# A helical minibinder against a lysophospholipase L1-like esterase

The starting design is a 63-residue helical minibinder that sits against a mostly helical surface of the target, a lysophospholipase L1-like esterase.

Target sequence: MFELLKEQRDIVMLGDSITARGEWNELLPSLSVANRGIGGDEVKFMKRRIDSIFLLKPKYVFIMGGTNDFRRKRSVDDVVRDYKHIIKKLHKHRINVFIQSTLYVSRESRLNDNIKILKLNNAINNYCSVSNYCRFVDLNVHMAKDRKILAKYSDDGVHLNGNGYLMWASIIYPLIKK

Starting binder: MAETFEEWLEEDLLPFFKLLSPEDQKIIREFYRKNEKEFKAKGKTYEDIFFAAFRALMKRKKQ

Predicted starting complex, target first:
Amino acid sequence: MFELLKEQRDIVMLGDSITARGEWNELLPSLSVANRGIGGDEVKFMKRRIDSIFLLKPKYVFIMGGTNDFRRKRSVDDVVRDYKHIIKKLHKHRINVFIQSTLYVSRESRLNDNIKILKLNNAINNYCSVSNYCRFVDLNVHMAKDRKILAKYSDDGVHLNGNGYLMWASIIYPLIKK
Amino acid sequence: MAETFEEWLEEDLLPFFKLLSPEDQKIIREFYRKNEKEFKAKGKTYEDIFFAAFRALMKRKKQ
């Protein structure tokens, strides 16, 4: 119990397999990063575990989610509602919340999900702007073209390769104040 | 097509690069200057050089 109270992390990376596969402590070794990615996770299930984040006393939470929700045929409205719940709860705990755009996919079987991904990213970008509860970071500006992730950042059209993670780290590192 | 490292930074990363401290920006530019000849001889892109510079910067921050 006492050891849990001493486990502070400056940054929590909350997400699914794309977050889970990131070697954040190698990518950002000067920062104390807790990896809270879970393979296959949906935003609705991320809601159920955000209370565990408060024990880490983070300054920042960076969130990416939604690709698995859409693979499971959830509506954009449901995913937006779940995102807003998470954002409001983290904001109430005085956490700096960054929402990283849900990455577009280039895998042929998933291309129709990009329509929902666009709508989700627009809705959450607008919510962050209006509420000031979060900041939106659009990774797709740098990592996608024609609403598809670029092949140089993904080998399977869904998950990132090493260059994808380096680009991601390069974008978010300057946003973190020590 | 960017003709210089600085043009490449401007096209892809400038908003984030400018958020780095002046010291961090200097480290990245110095890494480029020191390694430009070798990287070009090996056919490396500006992005490849930037990623190597970013890794060097991160190593200087803490290991």

The binder's fourth helix lays Phe50, Phe51 and Phe54 along the target helix that carries Leu166, Met167, Ser170 and Tyr173. From the binder's second helix, Phe16 and Leu19 reach the neighboring target surface around Ile171 and Pro174.

All structures and effects on binding here are computed, with each verdict reflecting how a structure prediction model judges the interface. Each step makes two replacements in the binder and is compared with the running best, initially the starting design.

## Asp24Glu and Arg55Glu

Asp24 grazes the target's Tyr173, and Arg55 rests on its Leu166. What happens if both become glutamate?

Prediction: The pair is predicted to be very damaging, and the binder has no reliable placement. The charge reversal at 55 may be responsible, but the longer acid at 24 could also contribute.

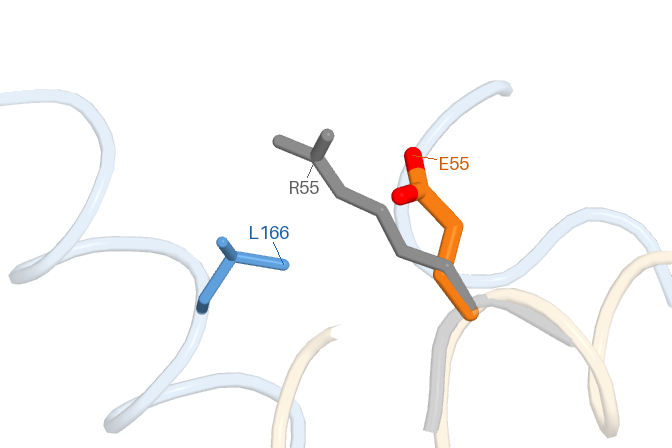
Arg55Glu near target Leu166, overlaid on the earlier pose, with the old side chain gray, the new one orange and target residues blue. The close-ups each come from a single predicted structure, whose polar contacts are dashed; the text follows the consensus of the predictions, so the two can differ.

## Phe54Tyr and Met58Ile

Phe54 lies against the target's Ala169, Ser170 and Tyr173, while Met58 meets its Leu28, Pro29 and Tyr173. How do tyrosine and isoleucine fare?

Prediction: The calculation strongly disfavors them and leaves the binding mode uncertain. An added hydroxyl or a branched side chain might fit this shared patch poorly.

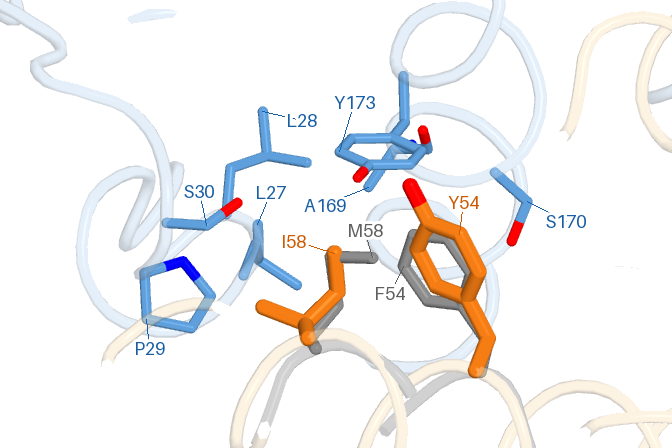
Phe54Tyr and Met58Ile overlaid on the earlier pose, near target Leu28, Pro29, Ala169, Ser170 and Tyr173.

## Asp12Leu and Phe16Lys

Asp12 makes a backbone hydrogen bond to the target's His142, and Phe16 nestles against its His142, Ile171 and Leu175. What do leucine and lysine do here?

Prediction: The variant ranks far worse, with no convincing docked arrangement. Lysine plausibly brings charge to a largely nonpolar spot, though its effect cannot be separated from the leucine's.

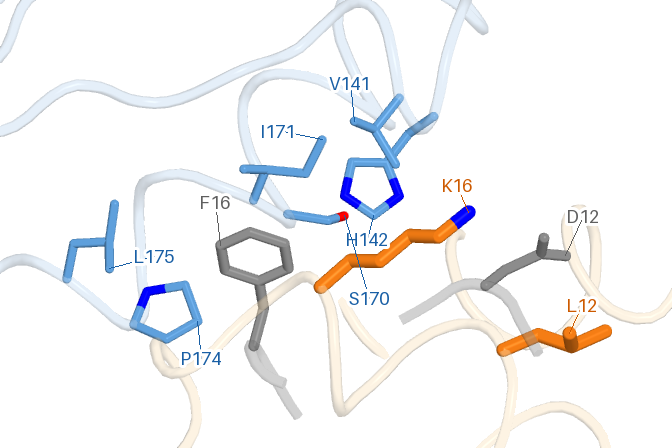
Phe16Lys and Asp12Leu overlaid on the earlier pose, near target His142, Ile171 and Leu175.

## Asp12Asn and Phe50Gln

Asp12 has its backbone bond to the target's His142, and Phe50 covers the target's Ser170. What follows if both become amides?

Prediction: The predicted effect is strongly negative. Asn12 keeps the bond, but Gln50 only brushes Ser170, suggesting that the lost aromatic coverage matters. Removing the charge at 12 may also play a part.

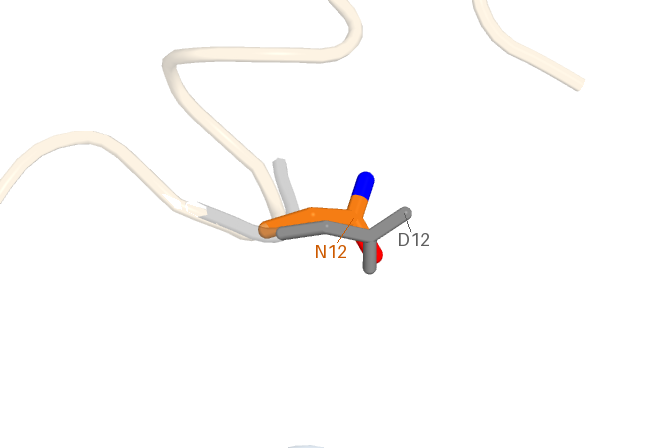
Asp12Asn, with no target residue near enough to be drawn.

## Glu47Met and Lys62Gln

Glu47 forms a salt bridge with the target's Lys152 and both hydrogen-bonds to and leans on its Tyr153. Lys62 skims the target's Pro29 and Ser30. What comes of making both neutral?

Prediction: This is predicted to diminish binding sharply, and no trustworthy complex emerges. Methionine cannot reproduce glutamate's polar interactions, which makes it the likelier cause.

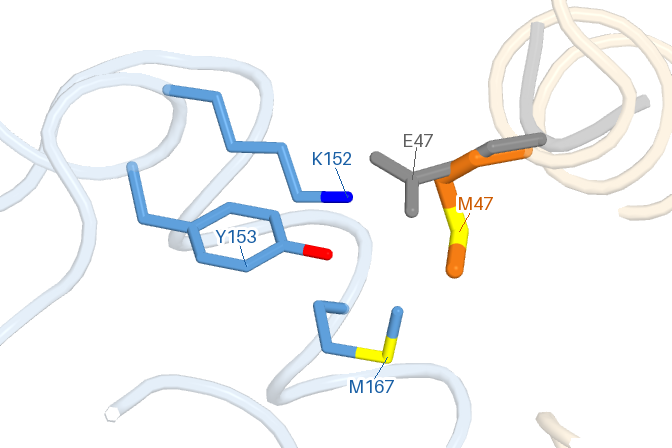
Glu47Met overlaid on the earlier pose, near target Lys152, Tyr153 and Met167.

## Leu19Val and Met58Arg

Leu19 touches the target's Pro174, and Met58 sits among its Leu28, Pro29 and Tyr173. How does the design respond to valine and arginine?

Prediction: It ranks much worse, and its position on the target is unresolved. Valine may be too short to reach Pro174, or arginine too long and charged for its nonpolar surroundings.

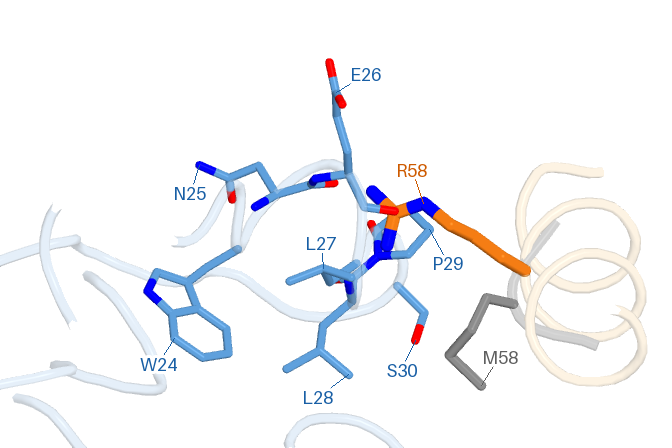
Met58Arg overlaid on the earlier pose, beside the target stretch from Trp24 to Ser30.

## Leu13Phe and Phe54Tyr

Leu13 contacts the target's Met167, and Phe54 spans its Ala169, Ser170 and Tyr173. What is the effect of enlarging both?

Prediction: The calculation heavily disfavors the pair. Phe13 still meets Met167, while Tyr54 hydrogen-bonds to the backbone of the target's Leu27 but leaves Ser170. Elsewhere, the binder loses Asp12's bond to target His142, Glu47's packing against target Tyr153 and Met58's contact with target Leu28. The extra bulk may shift the binder, at a cost the new bond cannot repay.

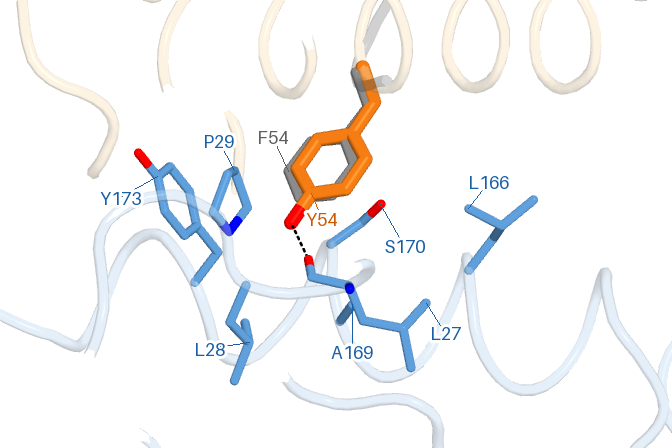
Phe54Tyr among target Leu27, Ala169, Ser170 and Tyr173.

## Phe50Met and Lys61Leu

Phe50 sits over the target's Ser170, and Lys61 lies near a like charge, the target's Lys178. What do methionine and leucine bring?

Prediction: The pair is predicted to be severely damaging, with no dependable fit. Removing a repulsion would ordinarily help, so suspicion falls on losing the ring at 50, as in the glutamine variant.

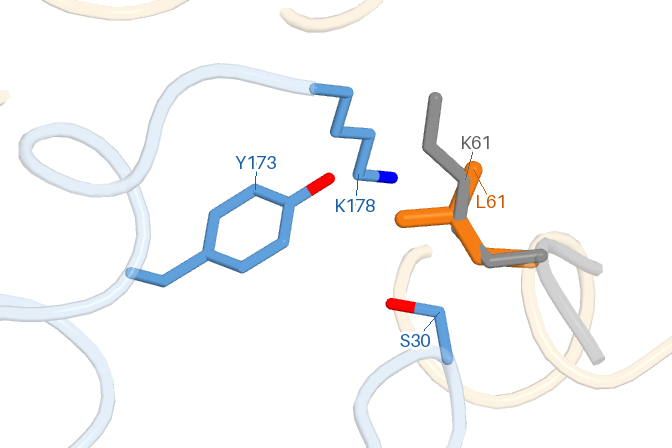
Lys61Leu near target Ser30, Tyr173 and Lys178.

## Leu20Tyr and Met58Gln

Leu20, in a binder loop, rests on the target's Tyr173 and Pro174. Met58 touches the target's Leu28, Pro29 and Tyr173. How do tyrosine and glutamine compare?

Prediction: They are predicted to boost binding, and both carry forward into a new running best. Tyr20 keeps leucine's contacts and hydrogen-bonds to the backbone of the target's Ser170. Gln58 retains Pro29 and Tyr173 but gives up Leu28. The binder's Asp24 now hydrogen-bonds to Tyr173, and its Leu57 settles against the same ring. A closer embrace of Tyr173 may explain the gain, though neither replacement can be credited alone.

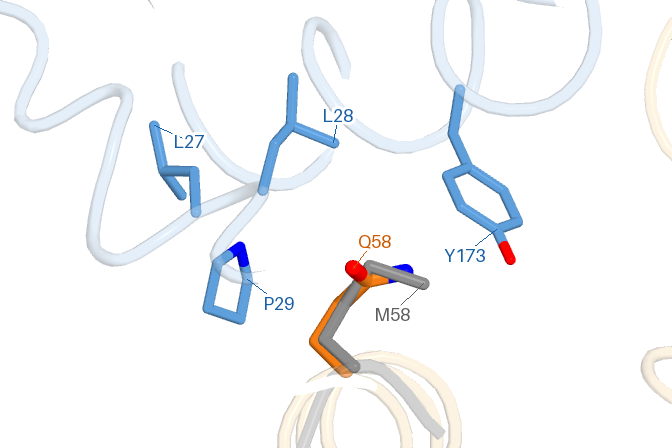
Met58Gln near target Leu28, Pro29 and Tyr173.

## Trp8Tyr and Lys62Ala

Trp8 has no persistent contact with the target, while Lys62 now lies against the target's Pro29. What happens when both shrink?

Prediction: The predicted effect is positive, and both replacements join the running best. Tyr8 also makes no lasting target contact and Ala62 still touches Pro29, so the contacts do not explain the improvement.

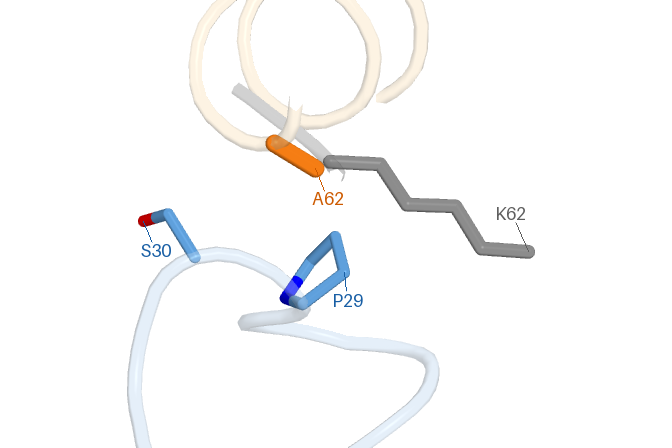
Lys62Ala beside target Pro29 and Ser30.

## Leu14Gln and Ala62His

In the running best, Leu14 makes a backbone hydrogen bond to the target's His142, and Ala62 meets its Pro29. Do polar side chains make a difference?

Prediction: The pair is predicted to be tolerated, with little change, and is not kept. Gln14 preserves the bond, as a main-chain interaction allows. His62 stays on Pro29 and adds a hydrogen bond to its backbone, perhaps too exposed to be worth much.

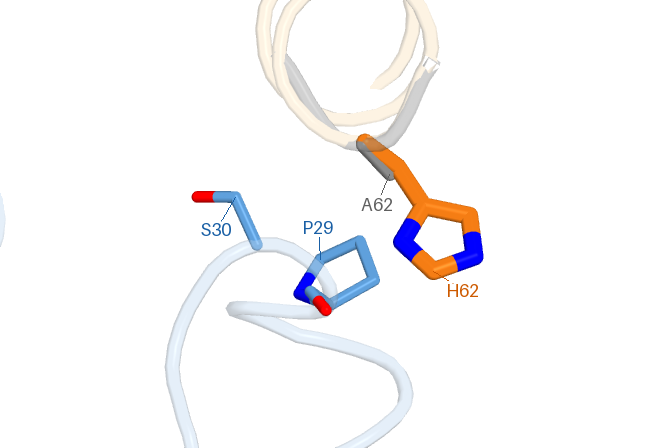
Ala62His beside target Pro29 and Ser30.

## Phe16Met and Arg55Gln

Phe16 now contacts the target's His142, Met167, Ser170 and Ile171, and Arg55 remains on its Leu166. How do methionine and glutamine fare?

Prediction: The variant ranks about the same, so the running best stands. Met16 keeps all those partners but Met167, and Gln55 still touches Leu166. Methionine probably preserves the nonpolar filling that lysine would not, and position 55 appears not to need a positive charge.

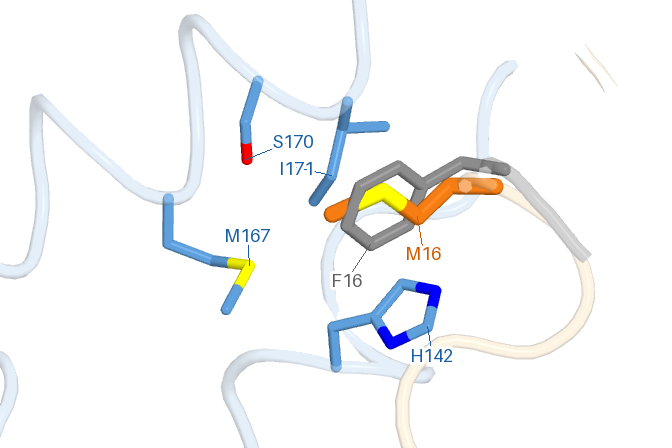
Phe16Met among target His142, Met167, Ser170 and Ile171.

## Phe54Glu and Ala62Gln

Phe54 covers the target's Ala169, Ser170 and Tyr173, and Ala62 adjoins its Pro29. What do glutamate and glutamine do?

Prediction: The calculation strongly disfavors them and cannot place the binder with confidence. Since position 62 accepts both alanine and histidine, the likelier problem is trading a central ring for a charge at 54.

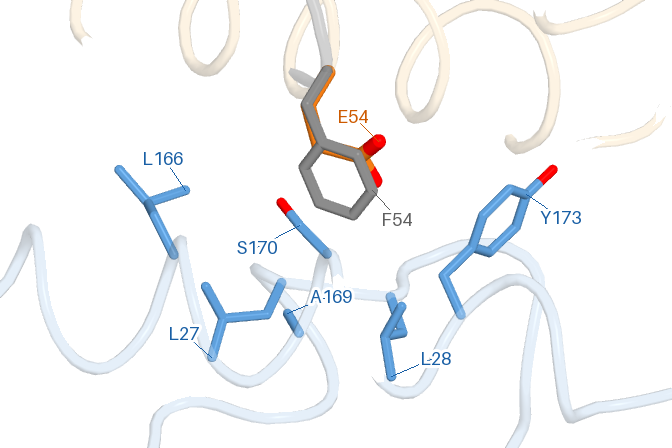
Phe54Glu overlaid on the earlier pose, near target Ala169, Ser170 and Tyr173.

## Tyr20Asp and Phe51Leu

Tyr20 bonds to the backbone of the target's Ser170 and lies against its Tyr173 and Pro174. Phe51 rests on the target's Asn163, Leu166 and Met167. What if both rings are replaced?

Prediction: Binding is predicted to diminish greatly, and the docking becomes uncertain. Aspartate is short and charged where leucine and tyrosine both offer nonpolar surface, and Leu51 may leave its own site underfilled.

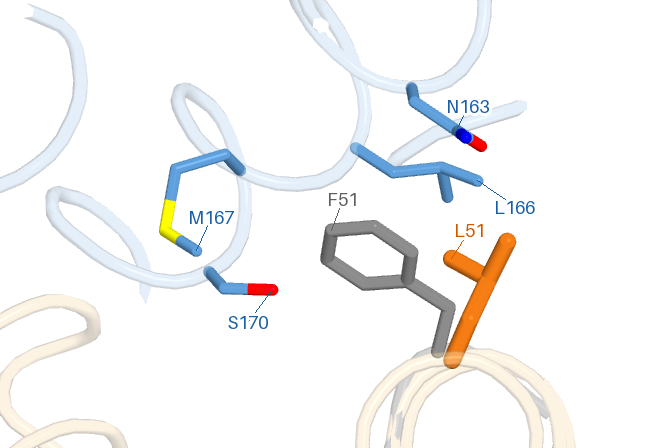
Phe51Leu overlaid on the earlier pose, near target Asn163, Leu166 and Met167.

## Leu19Phe and Gln58Val

Leu19 contacts the target's Pro174, and Gln58 its Pro29 and Tyr173. How do phenylalanine and valine compare?

Prediction: The predicted effect is roughly neutral, and neither is carried forward. Both keep their predecessors' contacts, and the binder's Ala62 also reaches the target's Ser30. Valine's acceptance suggests that branching at 58 was not the main trouble in the Phe54Tyr and Met58Ile pair.

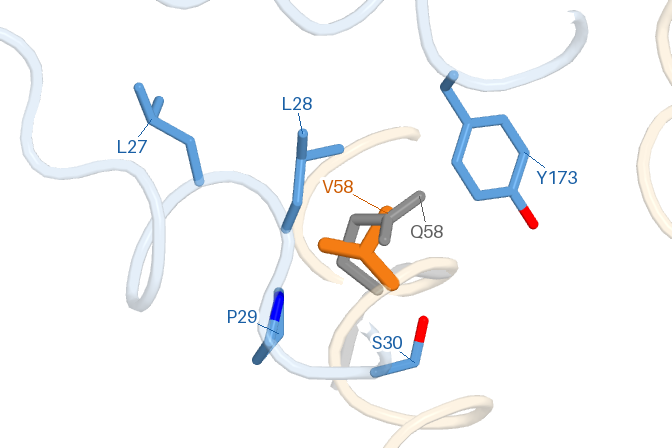
Gln58Val near target Pro29 and Tyr173.

## What this target wants from a binder

The best design overall carries Trp8Tyr, Leu20Tyr, Met58Gln and Lys62Ala. It ranks far better than the start, and its interface is predicted with confidence.

Final binder: MAETFEEYLEEDLLPFFKLYSPEDQKIIREFYRKNEKEFKAKGKTYEDIFFAAFRALQKRKAQ

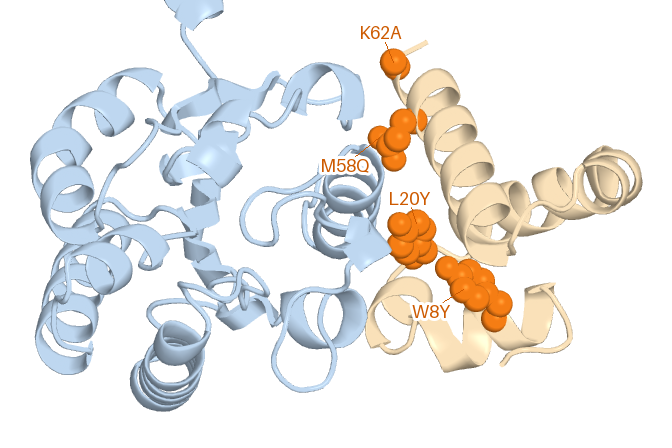
The final complex, with the target pale blue, the binder pale orange and side chains that differ from the start as orange spheres.

The predictions favor phenylalanines at binder positions 50, 51 and 54, lying along the target helix from Asn163 to Tyr173, with Glu47 paired to the target's Lys152 and Tyr153. They also favor surrounding the target's Tyr173 with the binder's Tyr20, Asp24, Leu57 and an uncharged residue at 58, such as glutamine or valine.

Sizeable nonpolar side chains suit binder positions 16 (phenylalanine or methionine) and 19 (leucine or phenylalanine). Positions 14, 55 and 62 allow some variety.

The calculations argue against new charges at binder positions 16, 20, 54 and 58, an acid at 55, tyrosine at 54, and giving up Glu47 or the rings at 50 and 51. Because every replacement comes with a partner, these position-by-position preferences remain inferences.